# Changing a minibinder against a Desulfarculaceae glyoxalase

The target was a glyoxalase from Desulfarculaceae: MELKLDHVHLRCQDLEAAVSYYQKMLGGEVVARIEARGMPLVRMKVGDVFLAFSPQRDDEPEPQSGLHWGTYELGFWVDDVQRAYEELKAKGAEFVIEPMELRPGVWAAFFLAPDGVKIEILHRD

The starting design was a 68-residue minibinder: GFPKFRRLLEVMYGSTRRADEALRRIKSAPDPDAEARAVAREHFPGNDRAAESFFQQMRRKFREAVAQ

This is the structural model for those sequences.
């Protein structure tokens, strides 16, 4: 069996605000706007993967912020964590952990995206 | 209280409970900077560079919260 990660699906309190955020911060490119499972769905290409976005339904509980079971964070490999941090910060990203070498040869920084999503940018030598 | 400081701790620990414990420990210490340094060294045992970086980030966010 050969597998490739195709996408991660994000549930959004404000669909268009979330889509705009990922376009601005991560250079996401919207590739489709469709209806799936009775709700709008936006597909976006970010680097080598897709993100899917759909709005929160009125009858769903509020998403947990901070730590929750399942997907903890989205990690993106970058060529240079410090340079990416400076670019993202200039665009308004709110960093929780600024660039640091967590262990020899592993650099990382973390920022907050809409709907409680944590994003790690990292570089491994 | 200390929302940015708490968020730093939560992400670094991967644990709300441990982040709250560290927050309380640092806030209640006679010397919060010294306690934050101890917390950082405990989190990164044997890695002085990571511990120092974590300490400096904690120190900045803690001082910002106190100044407000």
């Amino acid at each position: 069996m050969e597998l490739k990660l195709d996408h991660v699906h994000l549930r959004c309190q404000d669909l268009e605000a979330a889509v705009s955020y990922y376009q601005k911060m991560l250079g996401g490119e919207v590739v489709a706007r469709i209806e799936a499972r009775g709700m709008p769905l936006v597909r976006m290409k970010v680097g080598d993967v897709f993100l899917a976005f759909s709005p929160q339904r009125d009858d769903e509980p509020e998403p947990q912020s901070g730590l929750h079971w399942g997907t903890y964070e989205l990690g993106f490999w970058v060529d240079d964590v410090q340079r990416a941090y400076e670019e993202l910060k200039a665009k308004g990203a709110e960093f929780v952990i600024e660039p640091m070498e967590l262990r020899p040869g592993v650099w990382a920084a973390f920022f907050l995206a809409p709907d409680g999503v944590k994003i790690e940018i990292l570089h491994r030598d | 209280g200390f929302p940015k400081f708490r968020r730093l701790l939560e992400v670094m620990y991967g644990s709300t409970r441990r982040a709250d414990e560290a927050l309380r420990r640092i806030k209640s210490a006679p010397d919060p900077d010294a306690e934050a340094r101890a917390v950082a060294r405990e989190h990164f045992p044997g890695n002085d560079r990571a511990a120092e970086s974590f300490f400096q980030q904690m120190r900045r966010k803690f001082r910002e919260a106190v100044a407000q």

The site centered on the target's stretch from E94 to P104, where hydrophobic V96, I97 and M100 lay among acidic E94, E98 and E101, with F110, L112 and K118 nearby. The binder's helix 1 presented R7, L8, V11 and M12 to this surface, a loop added F44, and helix 4 supplied R49, S53, Q57 and R60.

All structures and effects on binding here were computed from a model's assessment of the interface, and none was measured.

## Q to L at position 57

In helix 4, the binder's Q57 lay against target E98 and hydrogen-bonded to its backbone. Leucine here was predicted to diminish binding sharply relative to the start, and the mutant could not be placed reliably on the target. The position probably depended on glutamine's combination of shape and polarity.

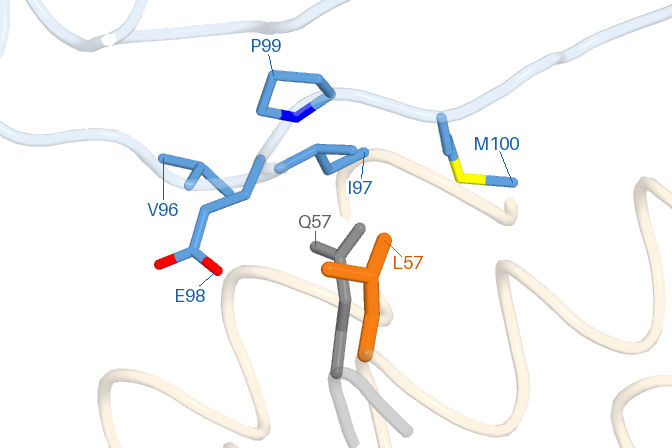
Q to L at position 57 near target V96 to M100, with the old side chain gray, the new one orange and target residues blue. In every panel, a dashed line is a polar contact in that particular model; some don't hold up in repeat predictions, and the text doesn't count them.

## M to V at position 12

The binder's M12, in helix 1, touched target I97 and M100. Predicted binding diminished with valine, which kept the I97 contact but no longer reached M100. A long, flexible side chain seemed better suited to spanning the two.

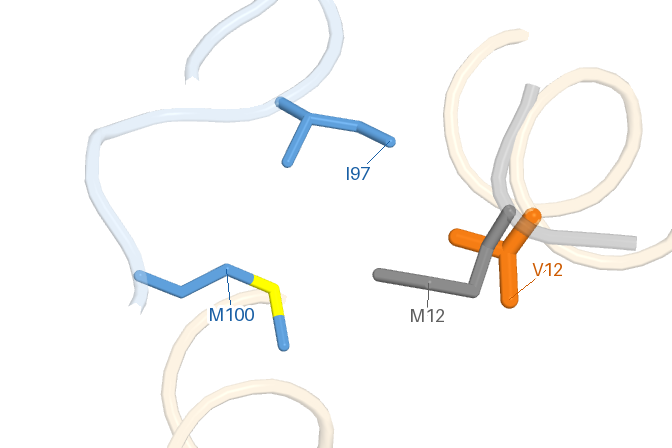
M to V at position 12, beside target I97 and M100.

## L to Y at position 8 and A to W at position 50

On the binder, L8 in helix 1 rested on target I97, while A50 in helix 4 grazed target M100, E101 and L102. Together, the changes were predicted to diminish binding greatly. No dependable pose emerged. Tryptophan may have been too bulky, but neither change was tested alone.

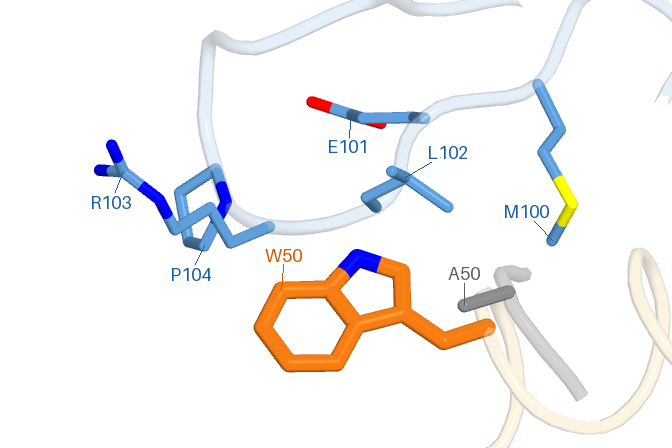
A to W at position 50, near target M100 to P104.

## R to L at position 7 and L to F at position 8

In helix 1, the binder's R7 formed a salt bridge with target E94 and touched V96 and L112, while its neighbor L8 met target I97. This pair of changes was predicted to boost binding, and the mutant became the running best.

L7 gave up the salt bridge but stayed on target V96, and F8 covered both V96 and I97. The binder's K61 also gained a hydrogen bond to the V96 backbone. Fuller burial of this hydrophobic patch may explain the gain, though the credit could not be divided between the changes.

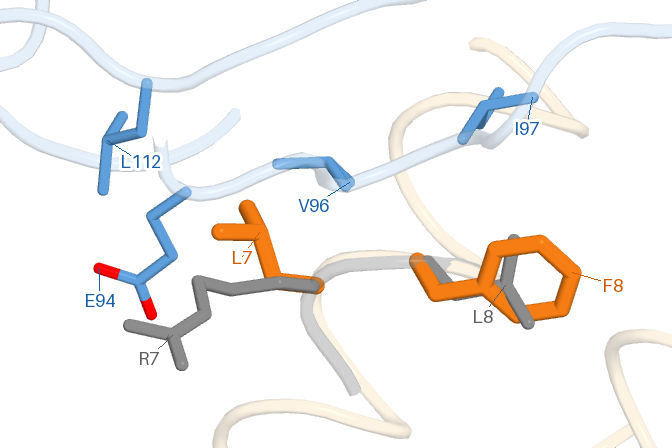
R to L at position 7 and L to F at position 8, with target E94, V96, I97 and L112.

## Q to K at position 57 and K to M at position 61

Both of these helix 4 residues hydrogen-bonded to the target's backbone, Q57 at E98 and K61 at V96. Against the running best, the mutant showed greatly diminished predicted binding, and its placement was uncertain. Methionine's side chain cannot donate a hydrogen bond, and lysine differs from glutamine in reach and charge, so either change could have been responsible.

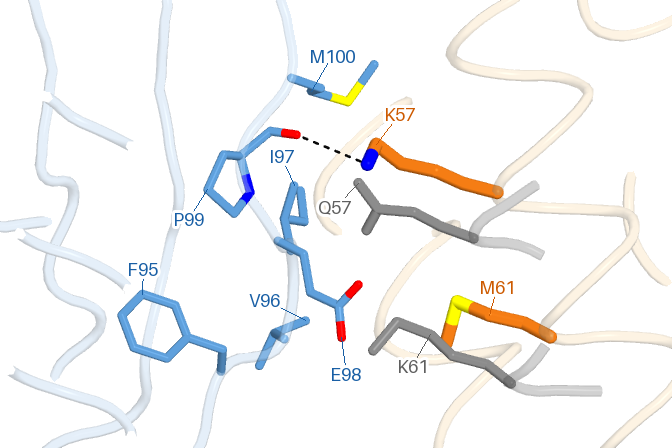
Q to K at position 57 and K to M at position 61, along target F95 to M100.

## R to Y at position 49 and F to V at position 54

From helix 4, R49 made a salt bridge with target E101, and F54 brushed target M100. Replacing both was predicted to diminish binding severely.

Y49 lay against target E101, R103 and P104, and V54 against M100. The binder's N47 and A50 gained contacts with target L102, and its S53 bonded to the E101 backbone. However, binder F44 left M100, and K61 lost its bond to V96. The new contacts apparently did not make up for these losses and the missing salt bridge.

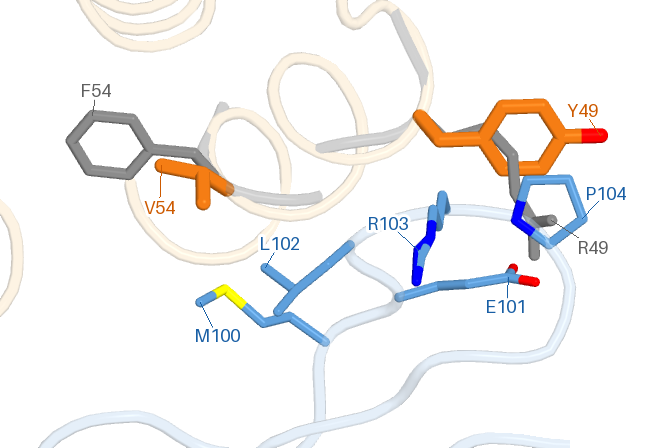
R to Y at position 49 and F to V at position 54 near target M100 to P104, with the old binder laid onto the new pose.

## V to M at position 11

In the running best, V11 of helix 1 touched target V96, I97 and F110. Methionine was predicted to boost binding and was carried forward with L7 and F8. It kept those contacts and also reached target K118, suggesting that the longer hydrophobic chain filled the space more completely.

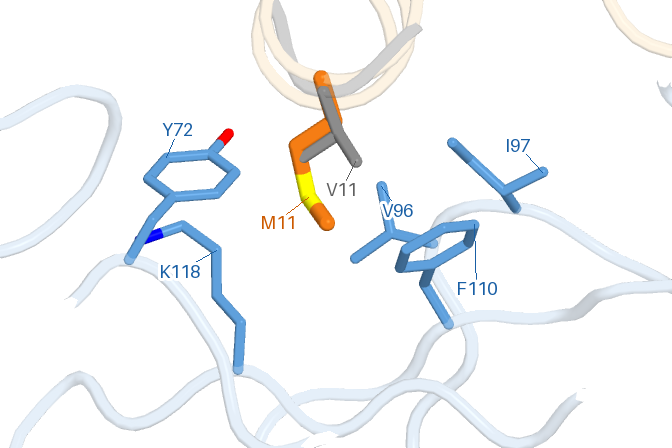
V to M at position 11, among target V96, I97, F110 and K118.

## T to S at position 16

The binder's T16, in helix 2, made only glancing contact with target L67. Serine left predicted binding about the same and was not kept. Its contact was equally faint, so threonine's extra methyl group probably contributed little.

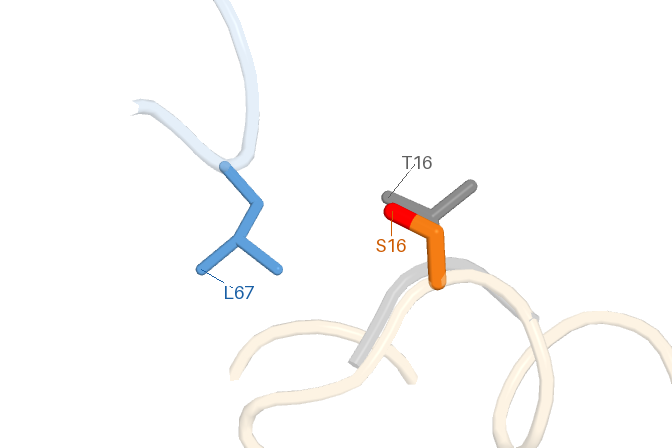
T to S at position 16, near target L67.

## F to Y at position 54

The binder's F54 sat just within reach of target M100. Adding a hydroxyl to make tyrosine was predicted to diminish binding. Y54 touched M100 just as lightly, so the contacts did not explain the result.

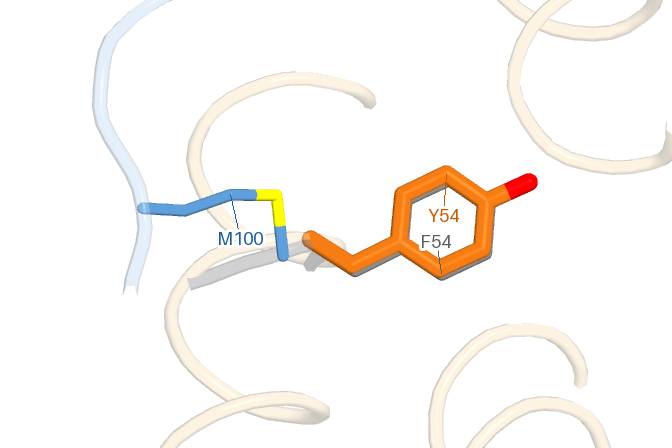
F to Y at position 54, near target M100.

## F to A at position 54

This mutant removed the same ring from the fringe of target M100. Predicted binding diminished with alanine, although the marginal contact remained. Phenylalanine might have supported the binder's own fold, but the interface offered no clear reason.

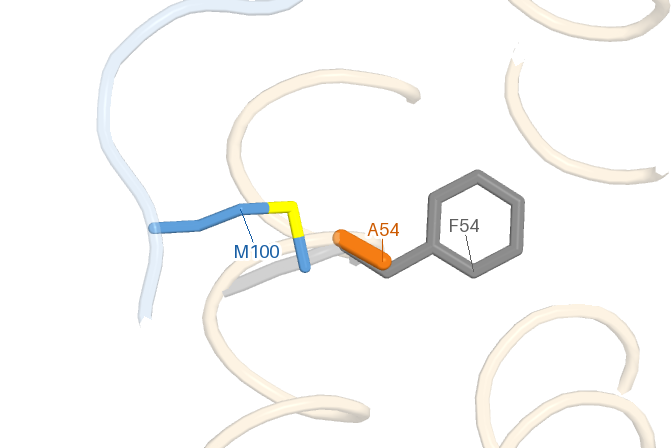
F to A at position 54, near target M100.

## M to Y at position 12

The binder's M12 still spanned target I97 and M100. Tyrosine was predicted to diminish binding greatly. It touched both residues, but the binder's F44 and S53 lost contact with M100. Where valine had seemed too short, the rigid ring may have crowded its neighbors away.

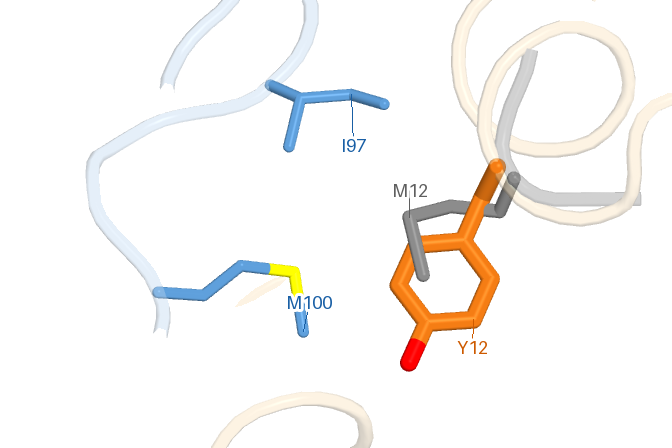
M to Y at position 12, beside target I97 and M100.

## S to Q at position 28 and V to A at position 66

Neither S28 in the binder's helix 2 nor V66 in helix 4 touched the target consistently. The changes were predicted to leave binding essentially unaltered and were not adopted. The new residues also made no lasting contact, which likely accounted for the result.

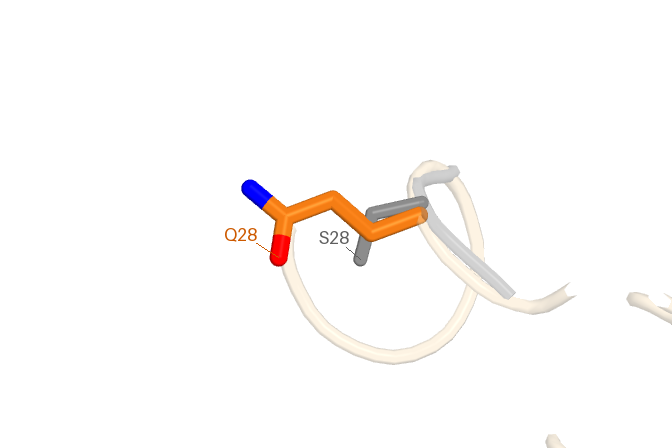
S to Q at position 28, with no target residue close enough to draw.

## R to K at position 59

The binder's R59, in helix 4, had no regular partner on the target. Predicted binding hardly moved with lysine, and the running best stood. K59 likewise found no partner and preserved the positive charge, so it probably disturbed little.

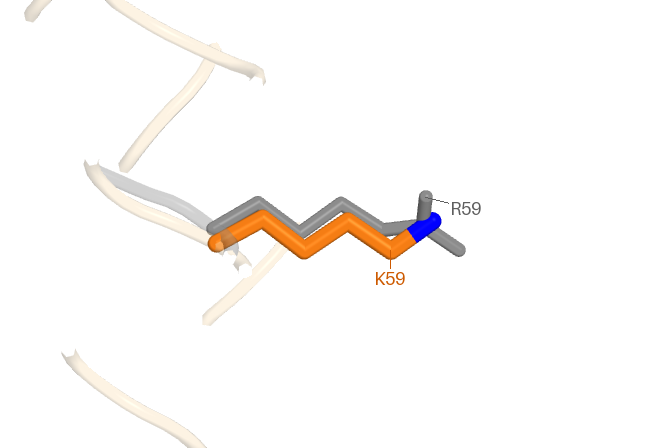
R to K at position 59, with no target residue near enough to show.

## E to P at position 10 and G to H at position 14

The binder's E10, in helix 1, leaned on target L67, which G14 in the following loop only skimmed. The pair was predicted to diminish binding steeply.

P10 still met L67, H14 grazed target L67 and Y72, and binder L7 gained contact with target G66. These contacts did not explain the drop. Proline could have distorted the helix, or the loop could have needed glycine's flexibility.

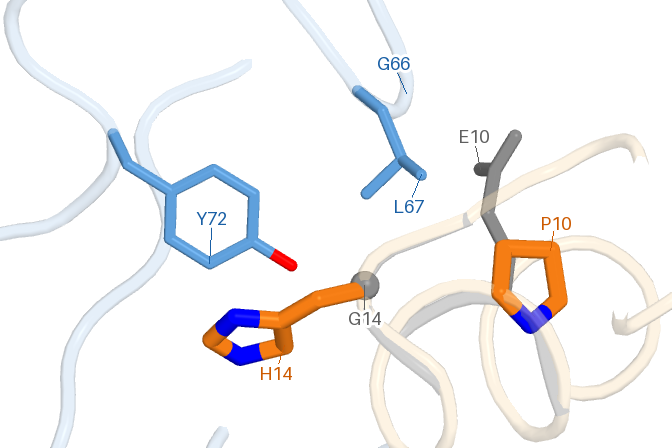
E to P at position 10 and G to H at position 14, with target G66, L67 and Y72.

## Q to H at position 57

The binder's Q57 held target E98 through packing and a backbone hydrogen bond. With histidine, predicted binding diminished sharply. H57 kept both interactions and added contact with target M100, while binder F44 lost its own. The hydrogen bond alone was evidently not enough, and the ring may have upset the packing around M100.

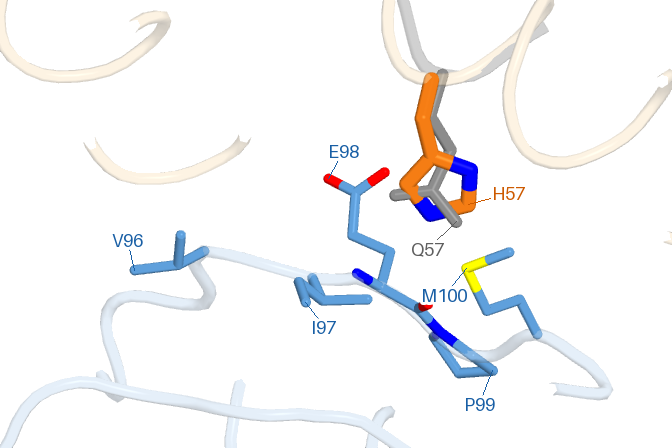
Q to H at position 57, near target V96 to M100.

## E to R at position 10

This change reversed the charge of the binder's E10, which lay against target L67. It was predicted to make little difference to binding and was not retained. R10 kept the contact, suggesting that the side chain's carbon stem mattered more than its charge.

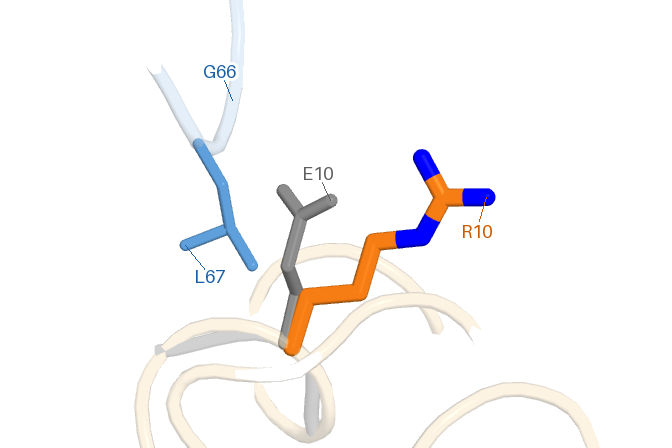
E to R at position 10, beside target G66 and L67.

## The final design

The overall best combined R to L at position 7, L to F at position 8 and V to M at position 11. Together, these were predicted to boost binding greatly over the start, and the interface was modelled with confidence.

Its sequence was: GFPKFRLFLEMMYGSTRRADEALRRIKSAPDPDAEARAVAREHFPGNDRAAESFFQQMRRKFREAVAQ

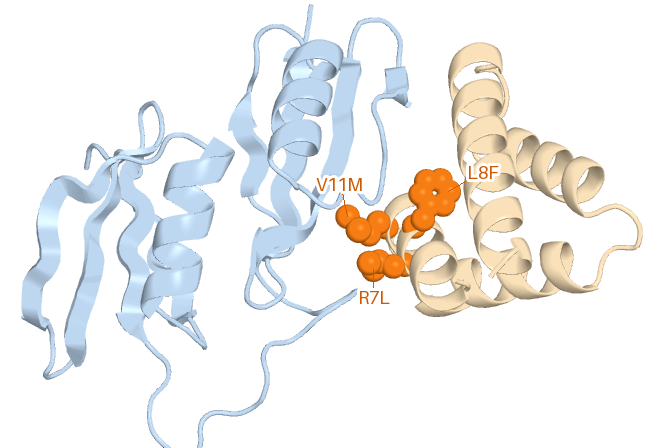
The final complex, with the target pale blue, the binder pale orange and side chains that differ from the start as orange spheres.

## What the predictions favored

On helix 1, the predictions favored hydrophobic coverage of target V96, I97 and F110, with L7 and F8 as a pair and a long, flexible M11. Position 12 did best with methionine, which bridged target I97 and M100 while leaving binder F44 and S53 against M100.

On helix 4, they favored glutamine at position 57, bonded to the target's E98 backbone, and phenylalanine at position 54, despite its faint contact. The best design also kept salt bridges from R49 to target E101 and from R60 to target E98, plus the bond from K61 to the target's V96 backbone, though none of these was tested alone.

The predictions argued against valine or tyrosine at position 12, against the replacements tried at positions 54 and 57, and against pairing P10 with H14 or Y8 with W50. Every mutant modelled as pulling binder F44 off target M100 fared far worse, even those that gained contacts elsewhere.